# Nanobody design against a Flavobacteriaceae lipoprotein

Target, a lipoprotein from Flavobacteriaceae: MNYIKIFAISILLFSCSENKNTTTDLEKIGLTGQVKSLKFEHTKNEKEDENSFYIDNEFYFNENGMISEQNQYSSEGLLHFHSFNYDEKNLLISKTYFNGSREFVSKSKIENVLNKKRKLIMQSEYRALGNSLTDSINLKYSVFPYQITEFLYDSNWNLIKFNVYDRFSSNIKDVTELNNGKIVKNSIVVIEDGEIFSESIYDCVKYDSKKNCIRYKATGIDSTESFINARIEYYK

Starting nanobody, numbered sequentially along the chain: QVQLQESGGGLVQAGGSLRLSCVASGRLSSDSIRVWFRQAPGKERKFVAAIVGSDAAYAESVKGRFTISRDNAKNTVHLQMNSLKPEDTAVYYCHSYDRSSGLSYWGKGTQVTVSS

A model of the two together, with the target as the first chain:
Amino acid sequence: MNYIKIFAISILLFSCSENKNTTTDLEKIGLTGQVKSLKFEHTKNEKEDENSFYIDNEFYFNENGMISEQNQYSSEGLLHFHSFNYDEKNLLISKTYFNGSREFVSKSKIENVLNKKRKLIMQSEYRALGNSLTDSINLKYSVFPYQITEFLYDSNWNLIKFNVYDRFSSNIKDVTELNNGKIVKNSIVVIEDGEIFSESIYDCVKYDSKKNCIRYKATGIDSTESFINARIEYYK
Amino acid sequence: QVQLQESGGGLVQAGGSLRLSCVASGRLSSDSIRVWFRQAPGKERKFVAAIVGSDAAYAESVKGRFTISRDNAKNTVHLQMNSLKPEDTAVYYCHSYDRSSGLSYWGKGTQVTVSS
């Protein structure tokens, strides 16, 4: 089973998009062109025939190149989706969560920390309290963050890694490594001793005409290989 | 909205075995990380074991004695605890982290007491 392919994509970066030469969500994951949607397919078996595929994750992008919606599926249908909300400078400020029946479930507030170079270095996600969910305007949020994401850069300020962890509850961190703006590795690490107990390395094996990857090989910690298909739809 | 419920705790003699279970009340994604933690009285919460897909990790203190496993069809994760020692006495908590949504869930815990 290839659980890592879904995970690596579902942690697409929340970007700080500044006017000037700021990076979009598309650029941070190495996609070119006016991408409207990116859909990942998980094969049900090794033969990769038409009847063995289903879409397990979908990302939709607005015309500014920022993620607007993300949907997750099982083979039995939609599990959940959420929408992304941005301020006037295209900085992510909230997410809204919906269940598999497309009903509102909750909302998160996002707090961003930028360094002096205006690079995003940390995001903290706070979940709306259940007793405030009946008033979408006057939501109240938890005092402590539900999730923290750290962003790490090289000396030239290229994003090379981000770490995701639950600040209160987990001795597990999710580490994503990038090379030249493209995700190349995901690792699940026990914080206590630094043990990497799950890992996937990604290589592109097929490109479309716009040089975007449409088929990845994922190599797991046990050297097991699997394949991920990507369907890309463009505006116009 | 997903609730986790632990079961299988109790009192056992040193050298004995217990099997803990954690059932989720709703669907979790297949890439969720399922984790067991424990907390002894007056101590901080400690990692015990984790599973994602078929990949498992264990704290050094429990390697070879404990086995984590999962049944995705039943949304259940298990912790088989063998060769129990008094220092294994703790409240054991189930935790699930859905990597695709970022959602995290905790159970209320189950007491395990190992008498010498």
């Amino acid at each position: 089973m290839n659980y890592i392919k879904i995970f690596a994509i579902s942690i697409l970066l929340f970007s700080c998009s500044e006017n000037k030469n700021t990076t979009t969500d598309l650029e941070k994951i190495g996609l070119t062109g006016q991408v409207k949607s990116l859909k990942f397919e998980h094969t049900k078996n090794e033969k990769e025939d038409e009847n063995s595929f289903y879409i397990d994750n979908e990302f939709y992008f607005n015309e500014n190149g920022m993620i607007s919606e993300q949907n997750q599926y099982s083979s039995e249908g939609l599990l959940h989706f959420h929408s992304f909300n941005y301020d006037e400078k295209n900085l992510l400020i909230s997410k809204t969560y919906f269940n598999g029946s497309r009903e509102f479930v909750s909302k998160s507030k996002i707090e961003n920390v930028l360094n002096k170079k205006r690079k995003l270095i940390m995001q903290s996600e706070y979940r709306a309290l259940g007793n405030s969910l009946t008033d979408s305007i006057n939501l109240k949020y938890s005092v402590f963050p539900y999730q923290i994401t750290e962003f790490l850069y090289d000396s030239n300020w290229n994003l090379i890694k981000f770490n995701v962890y639950d600040r209160f509850s987990s001795n597990i961190k999710d580490v994503t490594e990038l090379n030249n703006g493209k995700i190349v590795k995901n690792s699940i690490v026990v914080i206590e001793d630094g043990e990497i107990f799950s890992e996937s390395i990604y290589d592109c094996v097929k490109y479309d005409s716009k040089k975007n990857c449409i088929r990845y090989k994922a190599t797991g910690i046990d050297s097991t290989e699997s394949f991920i298909n990507a369907r890309i739809e463009y505006y116009k | 909205q997903v609730q986790l419920q632990e079961s299988g705790g109790g009192l056992v003699q040193a050298g004995g075995s217990l099997r803990l279970s954690c059932v989720a009340s709703g669907r979790l994604s297949s890439d969720s990380i399922r984790v067991w933690f424990r907390q002894a009285p007056g101590k901080e919460r400690k990692f015990v074991a984790a599973i994602v897909g078929s990949d498992a990790a264990y704290a050094e203190s429990v390697k070879g004695r404990f086995t984590i496993s999962r049944d995705n069809a039943k949304n259940t994760v298990h912790l088989q605890m063998n060769s129990l020692k008094p220092e294994d006495t703790a409240v054991y908590y189930c935790h699930s982290y859905d990597r695709s949504s970022g959602l995290s869930y905790w159970g209320k815990g189950t007491q395990v007491t190992v008498s010498s």

All structures and binding outcomes here are predictions from computer models of the complex, not measurements.

## The CDR loops and the target's strands

The first design combines I33->V in CDR1 with A56->E in CDR2 and is predicted to weaken binding. Originally, I33 rests against target I188 and A56 grazes target F197. Shortening the isoleucine or placing a charge near the ring could cost hydrophobic contact, but the variant has no reliable pose to check.

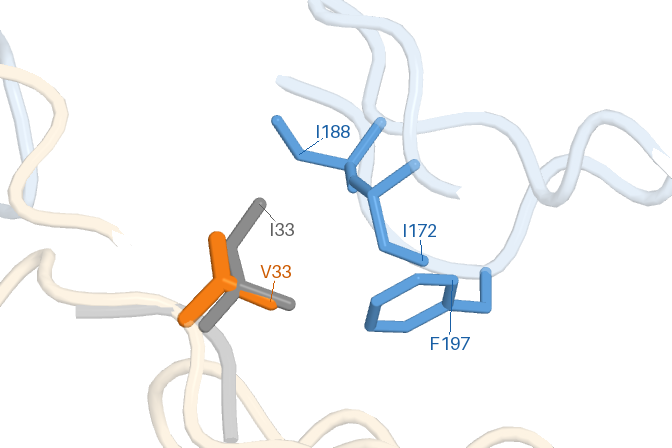
I33->V near target I172, I188 and F197, with the old side chain gray, the new one orange and target residues blue. In every panel, a dashed line is a polar contact in that particular model; the discussion ignores those that don't recur across predictions.

With S29->N in CDR1 and R99->E in CDR3, predicted binding weakens sharply. S29 only brushes target Q72 and L79, whereas R99 forms a salt bridge with target D174, hydrogen bonds to N186 and lies against I188. The new pose is uncertain, but an acid facing D174 is the likelier problem.

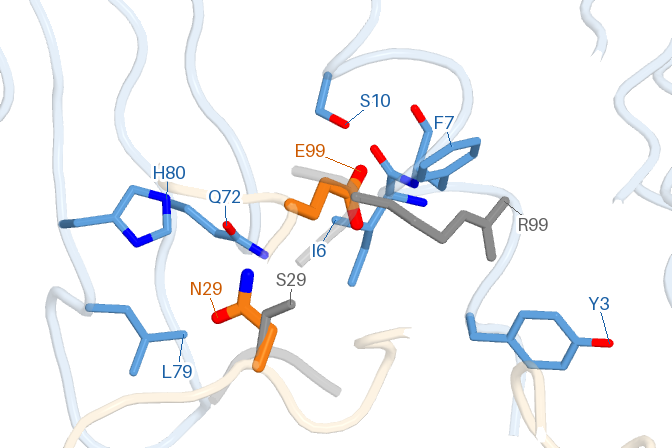
R99->E and S29->N overlaid on the earlier pose, with target Q72, L79 and H80.

Pairing V52->I with A57->G in CDR2 leaves predicted binding about the same. Both original side chains press on target F197, and their replacements merely skim it. A new salt bridge from framework K63 to target D193 may offset the looser fit. The starting sequence remains the best design so far.

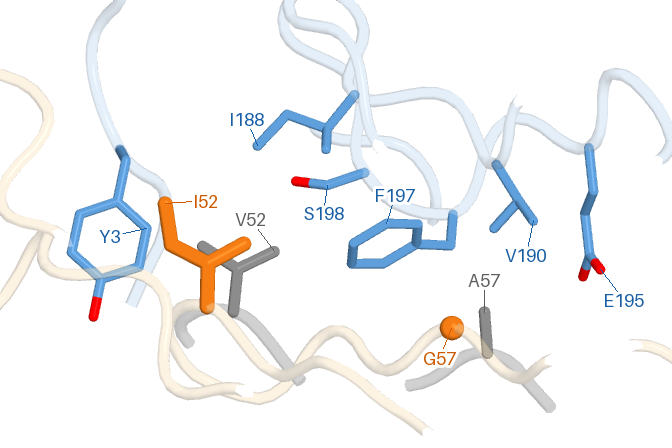
V52->I and A57->G beside target I188, V190 and F197.

I33->W, together with S101->L in CDR3, is predicted to weaken binding greatly. Tryptophan is much bulkier than the isoleucine that meets target I188, and leucine enlarges a serine lying close to target H80, H82 and Y97. Crowding is plausible at either site, though no dependable pose emerges.

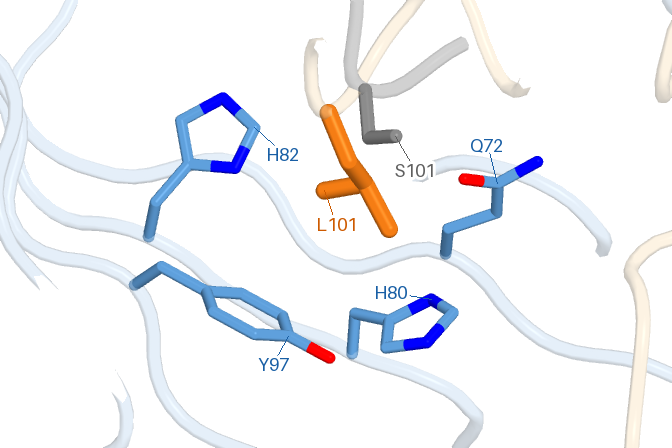
S101->L among target Q72, H80, H82 and Y97.

## CDR3 and the surface around target Y97 and Q147

D31->N in CDR1 and L103->F in CDR3 are predicted to strengthen binding, and both carry forward. N31 settles against target I6, which the aspartate hardly reached. F103 keeps the leucine's partners, target Y97 and R127, and its flat ring may suit their aromatic and guanidinium groups. Either substitution could account for the gain.

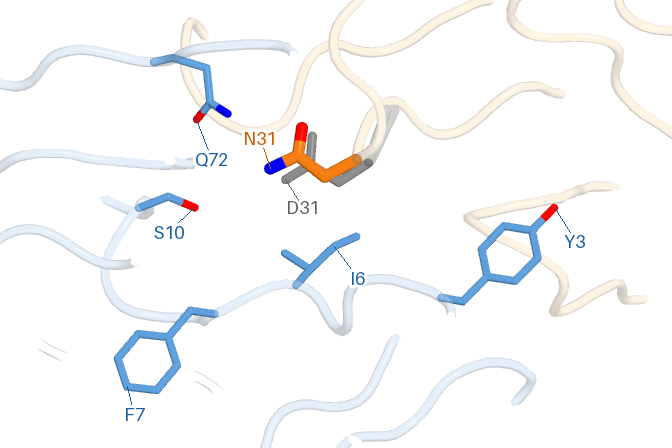
D31->N near target I6, S10 and Q72.

Next come S101->L and F103->Q, which weaken predicted binding substantially. L101 leans on target H80, giving up the serine's contact with target Y97 and its backbone hydrogen bond to R127. Q103 hydrogen bonds to target R127 but loses the ring's packing, apparently a poor trade.

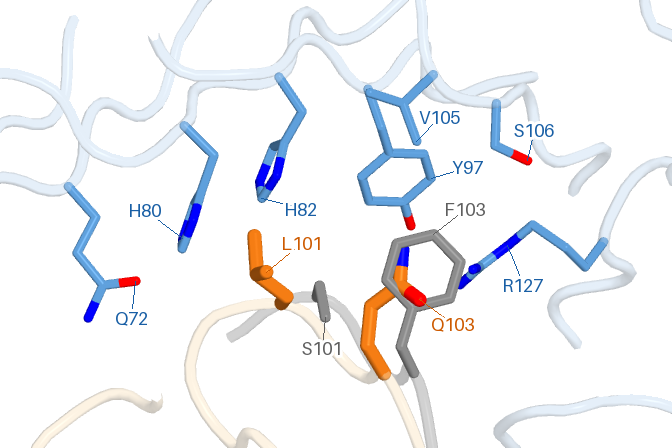
S101->L and F103->Q with target H80, Y97 and R127.

A large predicted loss of binding follows from A57->I with H95->W. In the best design so far, A57 sits against target F197, and H95 of CDR3 against target F168 and S169. Both substitutions add bulk where the chains already meet, so they may not fit; the variant cannot be placed with confidence.

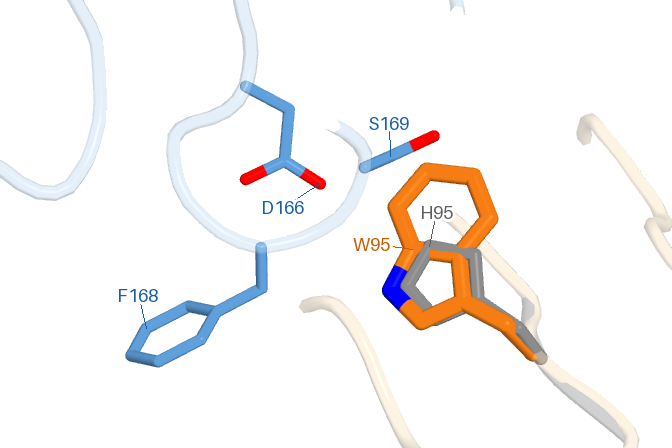
H95->W superimposed on the earlier pose, beside target D166, F168 and S169.

A57->G combined with Y97->K in the binder's CDR3 is predicted to strengthen binding, making this the best design so far. Lysine retains the tyrosine's hydrogen bond to target Q147 and its contact with D166, while adding a salt bridge to that aspartate. Glycine loosens contact with target F197. Charge pairing is the likelier source of the gain, although neither substitution is tested alone.

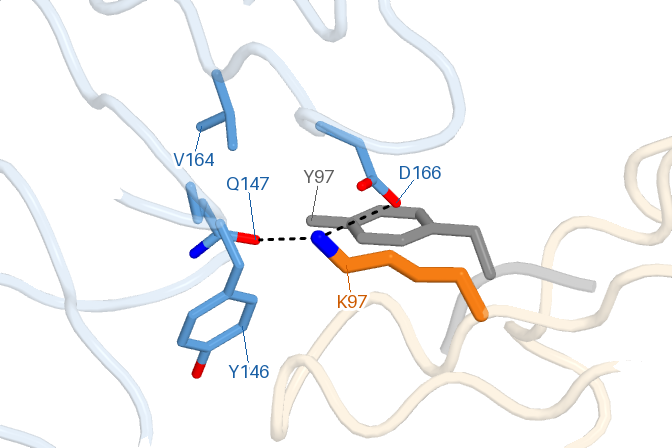
Binder Y97->K near target Y146, Q147 and D166.

Restoring earlier residues through N31->D and F103->L barely changes predicted binding. Position 31 loses a hydrogen bond to target S10, and leucine still meets target H80 and Y97 but no longer R127. New hydrogen bonds from CDR3 to target H80 and Y146 may compensate. The pair's earlier advantage seems to depend on context, and N31 and F103 stay.

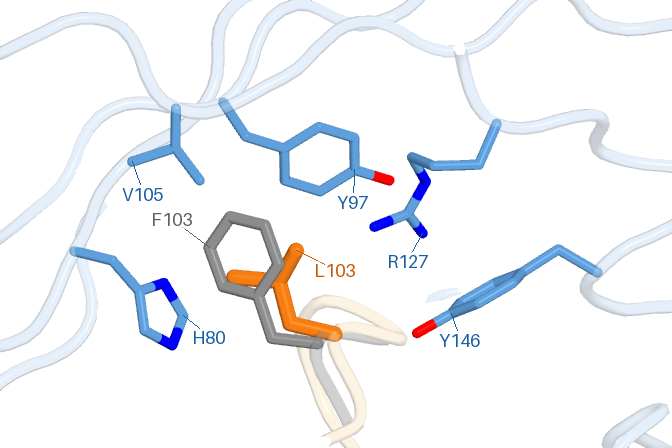
F103->L beside target H80, Y97 and R127.

Predicted binding is far weaker with D98->H and F103->R. D98 has only glancing contact with target Q72 and H80, while F103 nestles against target H80, Y97 and R127. Arginine could repel R127, but without a trustworthy pose this remains a guess.

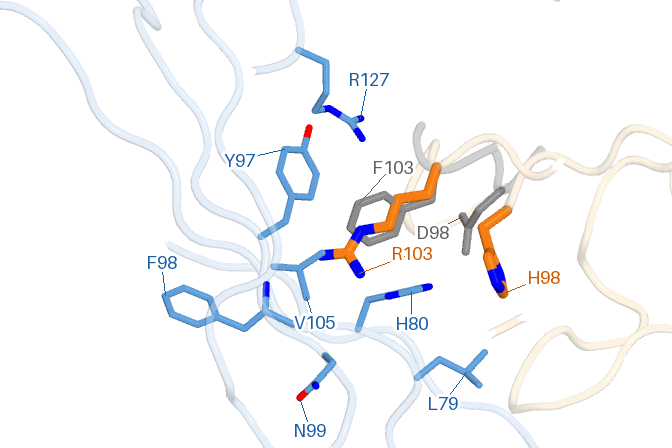
F103->R and D98->H laid onto the earlier pose, with target H80, Y97 and R127.

## CDR2 near target F197 and S198, and the CDR3 flank

D55->S with R99->E is predicted to weaken binding severely, and the pose becomes uncertain. The substitutions replace the aspartate that hydrogen bonds to target S198 and the arginine paired with target D174. Both designs containing E99 fare badly, which points to the charge reversal without clearing S55.

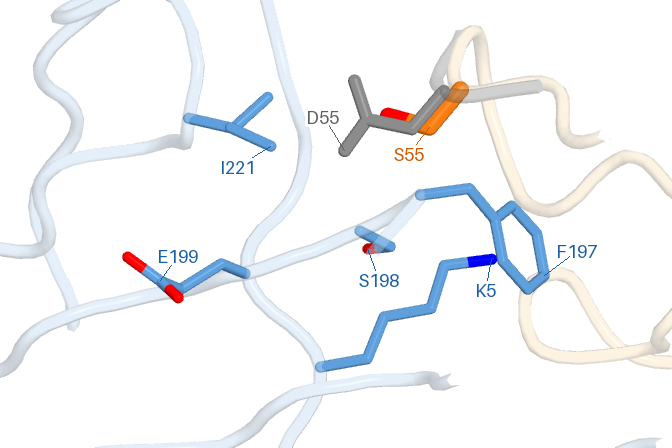
D55->S near target F197, S198 and E199.

Introducing G53->Y in CDR2 and S104->D in CDR3 strengthens predicted binding, and both join the best design so far. S104 hardly touches target F168, whereas D104 lies against target Y146 and hydrogen bonds to it, a natural pairing of carboxylate and tyrosine. Position 53 merely swaps a faint contact with target I4 for one with S198, so the contacts reveal little about its role.

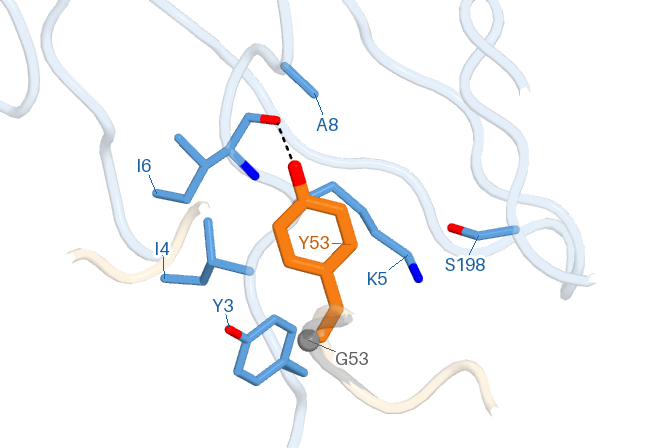
G53->Y with target Y3, I4, K5 and S198.

Y53->L and G57->Y together are predicted to make binding much weaker. L53 has no lasting target contact. Unlike glycine, Y57 presses into target V190, E195 and F197 and hydrogen bonds to D193. However, the pose shifts and framework F47 loses target N171 and I172, suggesting that the added ring displaces the binder.

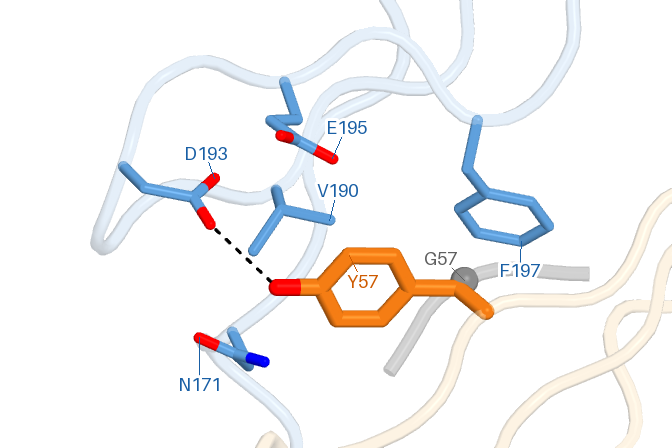
G57->Y among target V190, D193, E195 and F197.

For Y53->P with A56->I, the prediction is a steep drop in binding. P53 grazes target K5 and I6 instead of S198, and I56 touches target F197 as lightly as alanine does. Framework E60 loses its backbone hydrogen bond to target E192, and K63 its salt bridge to D193. Proline or the branched isoleucine may distort CDR2.

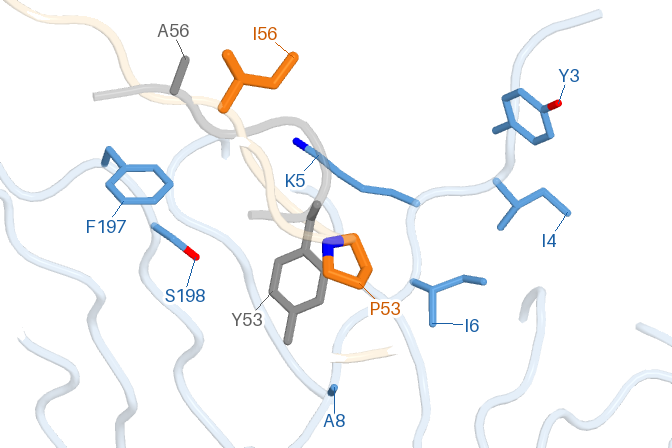
Y53->P and A56->I near target K5, I6, F197 and S198.

Y53->G alongside F103->E is predicted to weaken binding. Glycine gives up the light contact with target S198. E103 stays against target H80 and Y97 and gains a salt bridge to R127, but loses V105, while binder S101 loses its contacts with target H82 and K95. The charge pair may not repay the lost hydrophobic packing, though removing Y53 could also matter.

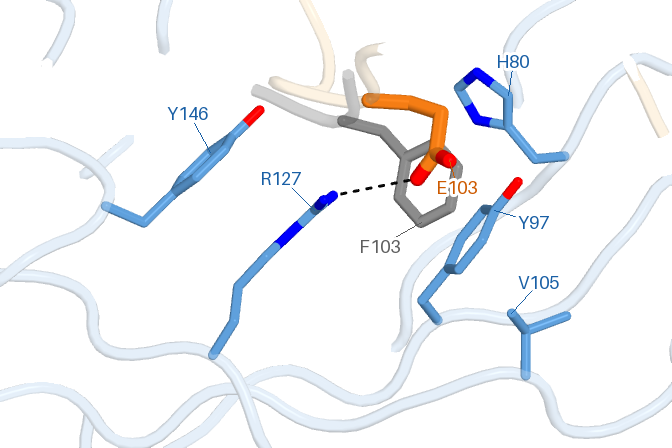
F103->E beside target H80, Y97, V105 and R127.

## What the target wants from a binder

The best design overall carries D31->N, G53->Y, A57->G, Y97->K, L103->F and S104->D. It has a confidently modelled interface and is predicted to bind far more strongly than the starting nanobody.

Final sequence: QVQLQESGGGLVQAGGSLRLSCVASGRLSSNSIRVWFRQAPGKERKFVAAIVYSDAGYAESVKGRFTISRDNAKNTVHLQMNSLKPEDTAVYYCHSKDRSSGFDYWGKGTQVTVSS

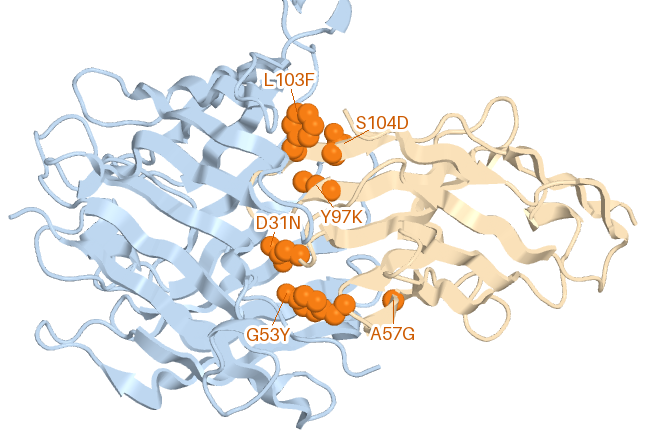
The final complex, with the target pale blue, the binder pale orange and side chains that differ from the start as orange spheres.

Because substitutions come in pairs, preferences at single positions are inferences. The predictions favor a CDR3 with arginine at 99 for target D174 and N186, lysine at 97 near target Q147 and D166, and aspartate at 104 for target Y146. The K97 salt bridge is not evident in the final model, although its hydrogen bond persists. Position 103 suits phenylalanine or leucine against target H80 and Y97, and 101 suits a small serine.

Outside CDR3, the predictions favor keeping I33, A56 and Y53, a small residue at 57 beside target F197, and D55 for target S198. Framework F37 and F47 provide packing around target S169 to I172, and K63 pairs with the acidic D193 and E195.

The changes to avoid, on these predictions, are an acid at 99, polar or charged residues at 103, and extra bulk at 57 or 101, with similar but thinner evidence against bulk at 33 and 95.